Binder variants against Spore-associated protein A from Kitasatospora

Target sequence: MRGLVRRIAPVLAAVTMAGGVTLASATNASASGWGCSGNEVSGSPYALPATGTAFSYVHLYWDASTGENCAVNVKAGSLYGVSTYTGITLIECSQTVGGGACTAIDENDDWKDYSYYAGPVRVSAAGHCIGVVAETENTANISALWQSQAFHCG

Starting binder sequence: EEVELDILIGNLDIIFPVKAKVKEEEVEEVAKEFIEEVVEKEGLSEKQKEKLLEFLEEAMEGFKEKKPKKLRILFFIPKD

In silico complex, binder last:
């Protein structure tokens, strides 16, 4: 059984950004995408599901100039341009050593029916680990779920 | 007082959510009960159970000191 959580639906809804047009004028997002700035981190992107045909990819960026982590969940393949439930949560963990629990001290969520991507979501986590939770449904409402360990602790 | 507890126990394939509003003094016991339920339902090993309980202890140190009204914790299910 893949995932007992059909939806992780935070109370706050994030604004969906239209792709392409805004990015063409955004100087602070030069080396990244979907509204994130900075450099894509080692290990990114992360496929949903982890194996087989991806429904989407989570891209994770770190901006050394601002000390911010930024994440997006970008639809892939046949789901690109198709409205399905798509979500991303980025958490600043109280933990500074990875692998274990991630106790949220800050978090940002974006979970809606999206055609292109969910996010960007940001946390400042200098000196702390981050955690990520993501979900993408296909058109048959089958969920691809992904929960990270506490990681990128720096 | 009451804490909004939001726990996710999961990995790359599966996520077990618990959302509850519990008294401050009950947070650790409720979290432990949920961990033990996941261990039983998914047939996790004693090593995995011990690690998850260690993670719970770590998570609770900060809570007992600060006692926030909302507490969200992710527990990653370790490989056996």
């Amino acid at each position: 059984m893949r995932g007992l959580v059909r939806r992780i639906a935070p109370v706050l809804a994030a604004v969906t950004m239209a792709g392409g047009v805004t990015l063409a004028s955004a100087t602070n997002a030069s080396a990244s995408g979907w509204g994130c700035s900075g450099n894509e981190v080692s290990g990114s992107p992360y496929a949903l599901p982890a194996t087989g045909t991806a429904f989407s990819y989570v891209h994770l960026y770190w901006d050394a100039s601002t000390g911010e982590n930024c994440a997006v969940n970008v639809k892939a393949g046949s789901l690109y341009g198709v409205s399905t439930y798509t979500g991303i949560t980025l958490i600043e963990c109280s933990q500074t050593v990875g692998g274990g629990a991630c106790t949220a001290i800050d978090e940002n969520d974006d979970w809606k029916d999206y055609s292109y991507y969910a996010g960007p979501v940001r946390v400042s986590a200098a000196g702390h680990c981050i955690g990520v939770v993501a979900e993408t449904e296909n058109t048959a409402n089958i969920s691809a779920l992904w929960q990270s360990q506490a990681f990128h602790c720096g | 007082e009451e804490v909004e507890l939001d726990i996710l126990i999961g990995n790359l394939d599966i996520i077990f959510p618990v959302k509850a509003k519990v008294k401050e003094e009950e947070v650790e016991e409720v979290a432990k009960e949920f961990i033990e339920e996941v261990v039983e339902k998914e047939g996790l090993s004693e090593k995995q159970k011990e690690k998850l309980l260690e993670f719970l202890e770590e998570a609770m140190e900060g809570f007992k000191e600060k006692k926030p009204k909302k507490l969200r914790i992710l527990f990653f299910i370790p490989k056996d």

Every structure and binding outcome below was computed from a model of the interface, so each is a prediction rather than a measurement.

Trial 1. The binder with aspartate in place of Phe16 and glutamate in place of Lys19 behaved in the model as a severely compromised variant. Neither of these strand 2 residues had kept steady contact with the target, and the variant could not be placed reliably, so contacts did not explain the loss. The added negative charge may have disturbed the strand, but neither substitution was tested alone.

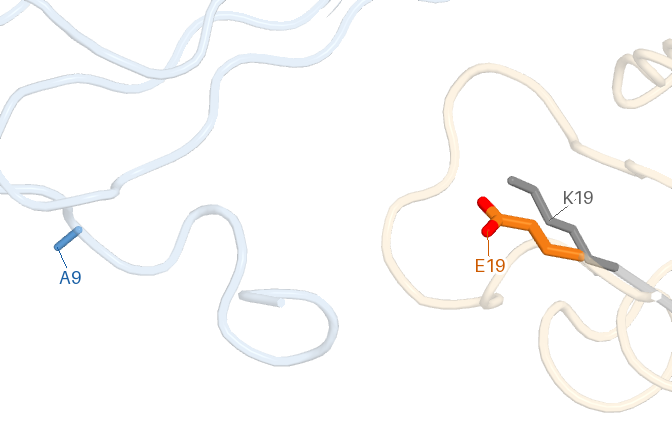
Glutamate in place of binder Lys19, with the old side chain in gray, the new one in orange and target Ala9 in blue. Each close-up shows one of several predicted models, with close polar atoms joined by dashes; some don't hold up in repeat predictions, and the text doesn't count them.

Trial 2. Phenylalanine in place of Leu74 drew a call of worse predicted binding. On binder strand 3, the leucine had nestled against target Ile91, Cys102, Val133 and Gln147, with a backbone hydrogen bond to Cys102. The variant had no dependable pose, suggesting that a rigid aromatic ring fitted this largely nonpolar patch poorly.

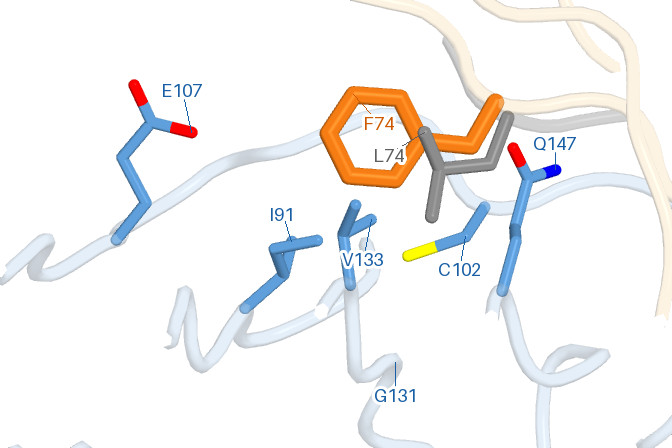
Phenylalanine in place of binder Leu74, with target Ile91, Cys102, Val133 and Gln147.

Trial 3. For alanine in place of Leu74, the model expected binding to fall sharply. Again no convincing arrangement emerged. A methyl group probably could not reach target Ile91 and Val133 as leucine had, and shrinking the side chain cost more than enlarging it.

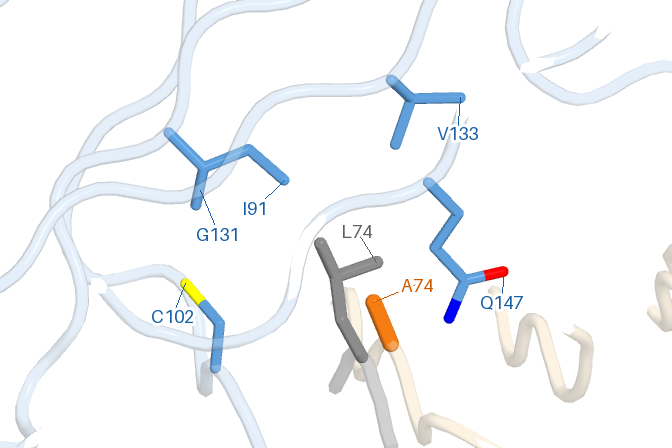
Alanine in place of binder Leu74, with target Ile91, Cys102, Val133 and Gln147.

Trial 4. The variant with valine in place of Leu8 was modelled as a compromised binder. The leucine had reached from strand 1 to target Val133. Valine suits strands but is shorter, so it may have fallen short, although the pose was too uncertain to tell.

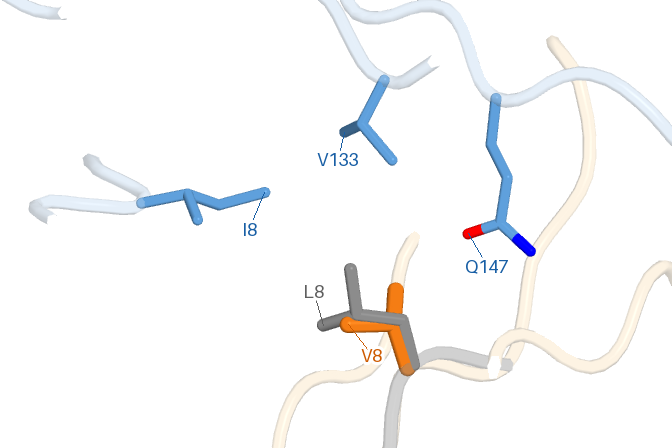
Valine in place of binder Leu8, laid onto the earlier design's pose, with target Ile8, Val133 and Gln147.

Trial 5. Aspartate in place of Phe55 was predicted to bind far better, and this variant replaced the starting design as the running best. Old and new side chains alike, on helix 2, rested against target Gly100, so the contacts left the gain unexplained. A small polar group may suit that target loop, with its accessible backbone, better than a bulky hydrophobic ring.

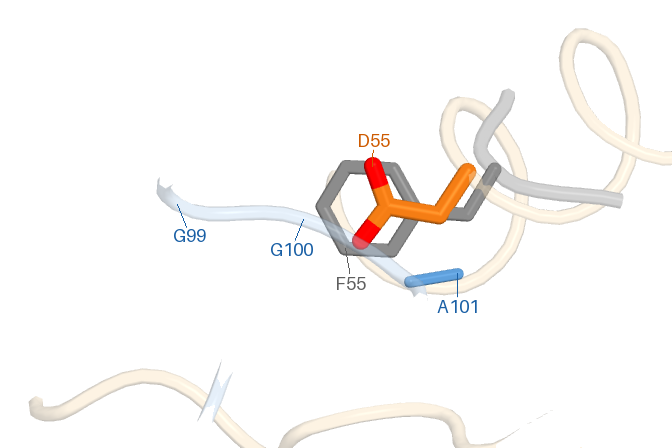
Aspartate in place of binder Phe55, with target Gly99, Gly100 and Ala101.

Trial 6. For glycine in place of Ile73, binding was expected to drop steeply. The isoleucine had only grazed target Ala101, Cys102 and Thr103, yet without it the model found no reliable pose. Its neighbours on strand 3 both paired with the target's backbone, so flexible glycine plausibly loosened that strand or the binder's fold.

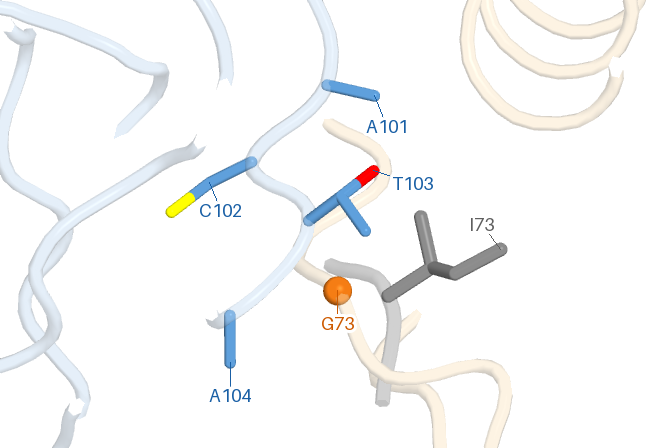
Glycine in place of binder Ile73, laid onto the earlier design's pose, with target Ala101, Cys102, Thr103 and Ala104.

Trial 7. Valine in place of Leu8, now alongside Asp55, again gave a compromised binder in the model. The valine lost leucine's contact with target Val133 and merely brushed Gln147, supporting the idea that reach mattered here. Binder Leu74 picked up packing against target Cys102 and Gly131, which did not compensate.

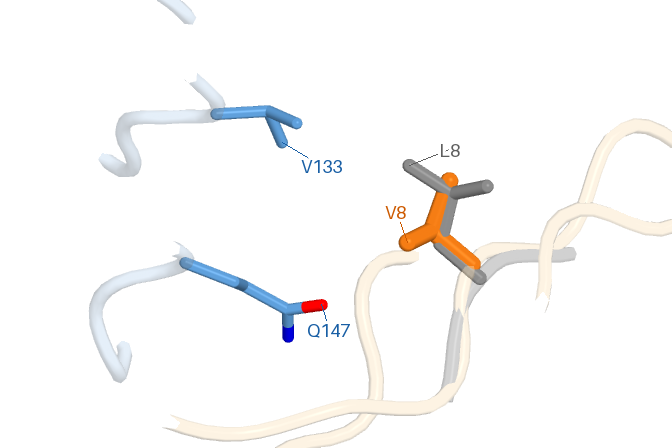
Valine in place of binder Leu8, with target Val133 and Gln147.

Trial 8. With isoleucine in place of Leu74, the computed call was far worse. Contact with target Ile91 and Gln147 survived, as did the backbone bond to Cys102, but contact with Val133 disappeared. Isoleucine matches leucine in size but branches nearer the backbone. Together with the phenylalanine and alanine results, this suggested a requirement for shape beyond hydrophobicity.

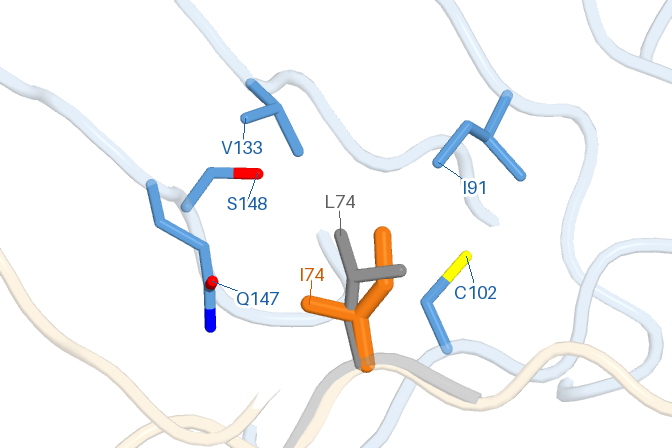
Isoleucine in place of binder Leu74, with the old binder laid onto the new pose and target Ile91, Cys102, Val133 and Gln147 drawn.

Trial 9. For serine in place of Phe76, the model expected binding to fall. The ring on strand 3 had lain across target Gln147, Ser148 and Gln149, whereas serine met only Gln149. Even polar residues offer surface for packing, and the small side chain probably covered too little of it.

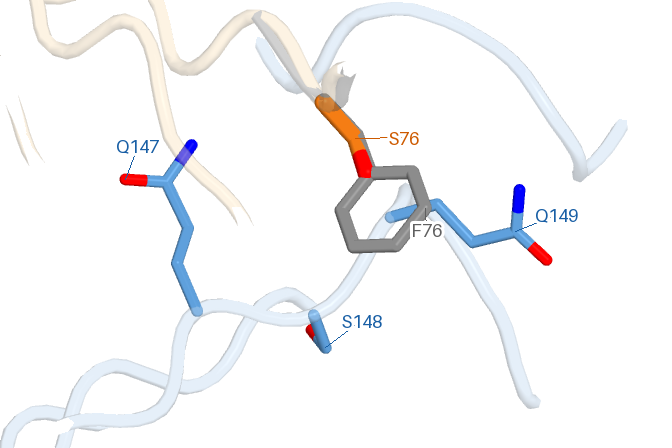
Serine in place of binder Phe76, with the old binder laid onto the new pose and target Gln147, Ser148 and Gln149 drawn.

Trial 10. The variant with tyrosine in place of Gly62 behaved in the model as an improved binder and became the running best. Glycine on helix 2 had made no lasting contact, while tyrosine reached target Ser94, Thr103 and Ile105. The pose shifted, and binder Asp55 also settled against target Ala101. A large ring with a polar tip seemed well suited to this mix of hydroxyl-bearing and nonpolar residues.

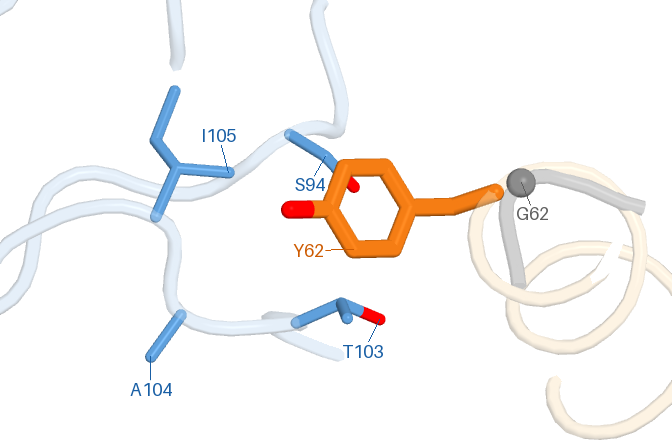
Tyrosine in place of binder Gly62, with the old binder laid onto the new pose and target Ser94, Thr103 and Ile105 drawn.

Trial 11. Alanine in place of Glu33 together with glycine in place of Arg72 drew a prediction of worse binding. Position 33, on helix 1, had no steady target contact either way. On strand 3, glycine kept the backbone bond to target Ala104 but lost arginine's packing and salt bridge with Glu107. The pose moved, and binder Leu74 gained packing with target Cys102 and Gly131. Losing arginine was the likelier cause, though the substitutions were not separated.

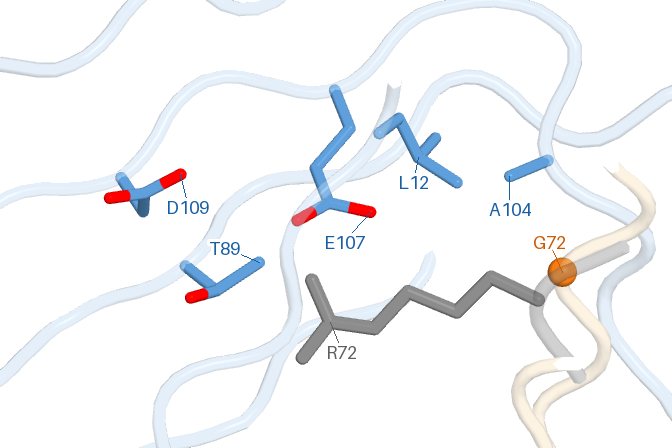
Glycine in place of binder Arg72, with target Thr89, Ala104, Glu107 and Asp109.

Trial 12. For aspartate in place of Ile15, binding was expected to weaken. The isoleucine on strand 2 had pressed against target Leu145 and Gln147, which aspartate hardly reached. Binder Leu8 gained contact with target Gln147, while binder Leu74 lost it. A short, charged side chain was presumably a poor partner for the target's leucine.

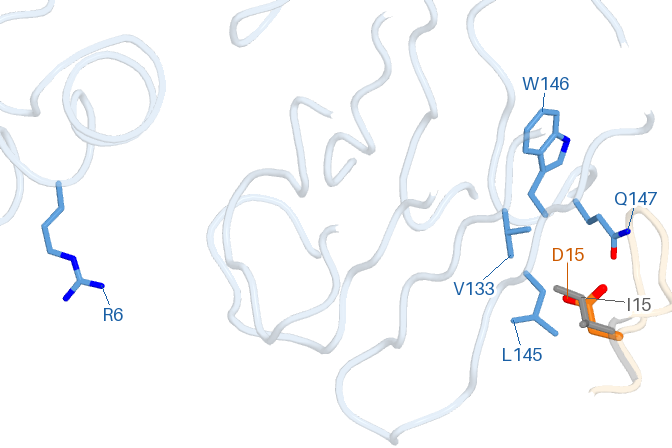
Aspartate in place of binder Ile15, with target Leu145, Trp146 and Gln147.

Trial 13. The variant with asparagine in place of Leu12 and phenylalanine in place of Val18 was modelled as an improved binder, and both substitutions entered the running best. In the binder's loop, asparagine kept leucine's contact with target Ala50 but gave up Trp146. Position 18, on strand 2, made no steady contact before or after. The contacts did not account for the gain, and neither substitution could be credited alone.

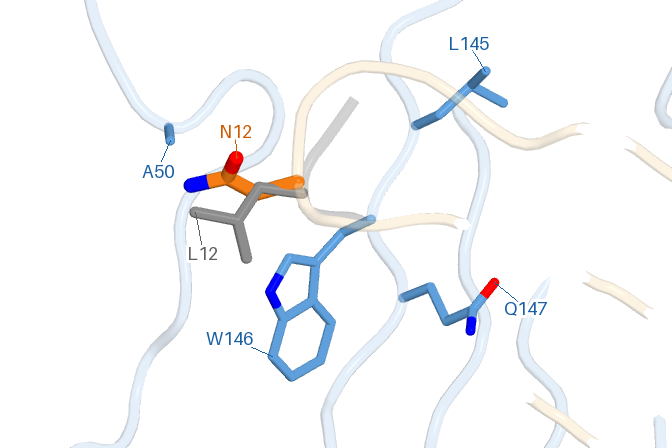
Asparagine in place of binder Leu12, with target Ala50 and Trp146.

Trial 14. With phenylalanine in place of Glu42, the call was no real difference in predicted binding, and the running best stood. The pose shifted, but neither side chain on helix 1 engaged the target consistently, which may be why such different chemistry was tolerated.

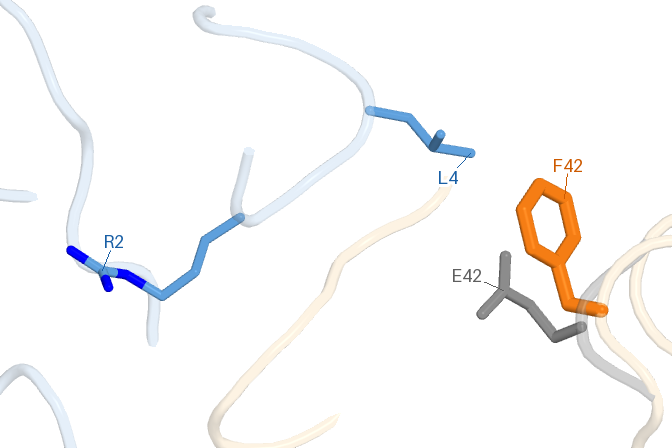
Phenylalanine in place of binder Glu42, with target Arg2 and Leu4.

Trial 15. For tyrosine in place of Pro17 and histidine in place of Tyr62, the model expected binding to fall. On strand 2, proline had skimmed target Arg7 and Ile8, while tyrosine leaned on Leu4. The smaller histidine retained target Ser94 and Thr103 but lost Ile105. Binder Lys70 gained a salt bridge to target Glu107, and binder Asp55 lost a hydrogen bond to the backbone of target Ala101. The losses along helix 2 may have outweighed the gains, but either substitution could have been responsible.

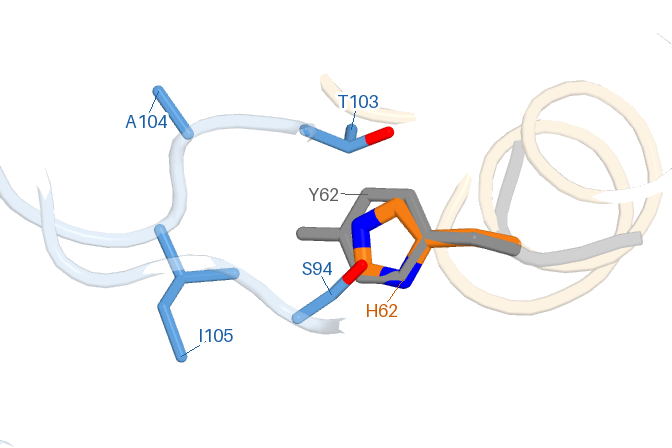
Histidine in place of binder Tyr62, with target Ser94, Thr103 and Ile105.

Trial 16. The variant with methionine in place of Asn12 behaved in the model much like the running best and was not kept. Methionine retained target Ala50 and restored contact with Trp146. As the pose shifted, the backbone of binder Gly10 gained a hydrogen bond to target Gln147, and binder Ile15 lost contact with target Ile8. These changes may have cancelled out.

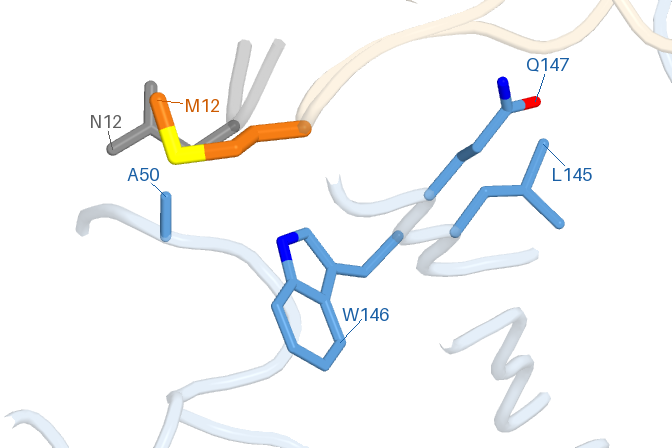
Methionine in place of binder Asn12, with target Ala50 and Trp146.

The best design overall came from trial 13 and carried Asn12, Phe18, Asp55 and Tyr62. It was predicted to bind far better than the start, with a confidently modelled interface.

Final binder sequence: EEVELDILIGNNDIIFPFKAKVKEEEVEEVAKEFIEEVVEKEGLSEKQKEKLLEDLEEAMEYFKEKKPKKLRILFFIPKD

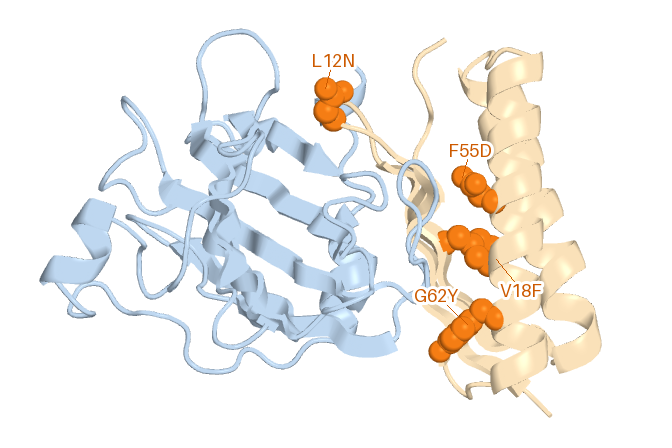
The whole final complex, with the target in pale blue, the binder in pale orange and the side chains that differ from the start as orange spheres.

For this target, the predictions favored a binder strand that paired with the target's backbone, through Arg72 to target Ala104 and Leu74 to target Cys102. Leucine outranked smaller, larger and differently branched replacements at position 74. Around it, the preferred design kept arginine at 72 for target Glu107, isoleucine rather than glycine at 73, and a broad ring at 76 over target Gln147 to Gln149. Binder Asn11 and Phe75 added backbone hydrogen bonds to target Gln147.

Beyond that strand, the models favored hydrophobic side chains with enough reach: binder Leu8 for target Val133, and binder Ile15 for target Leu145. On helix 2 they preferred aspartate at 55 beside target Gly100 and Ala101, and tyrosine at 62 extending to target Ile105. Binder position 12 accepted either asparagine or methionine, and position 42 either glutamate or phenylalanine.

The predictions argued against glycine in the pairing strand, shorter side chains at binder positions 8 and 76, and negative charge on strand 2, whether at 15 alone or at 16 and 19 together.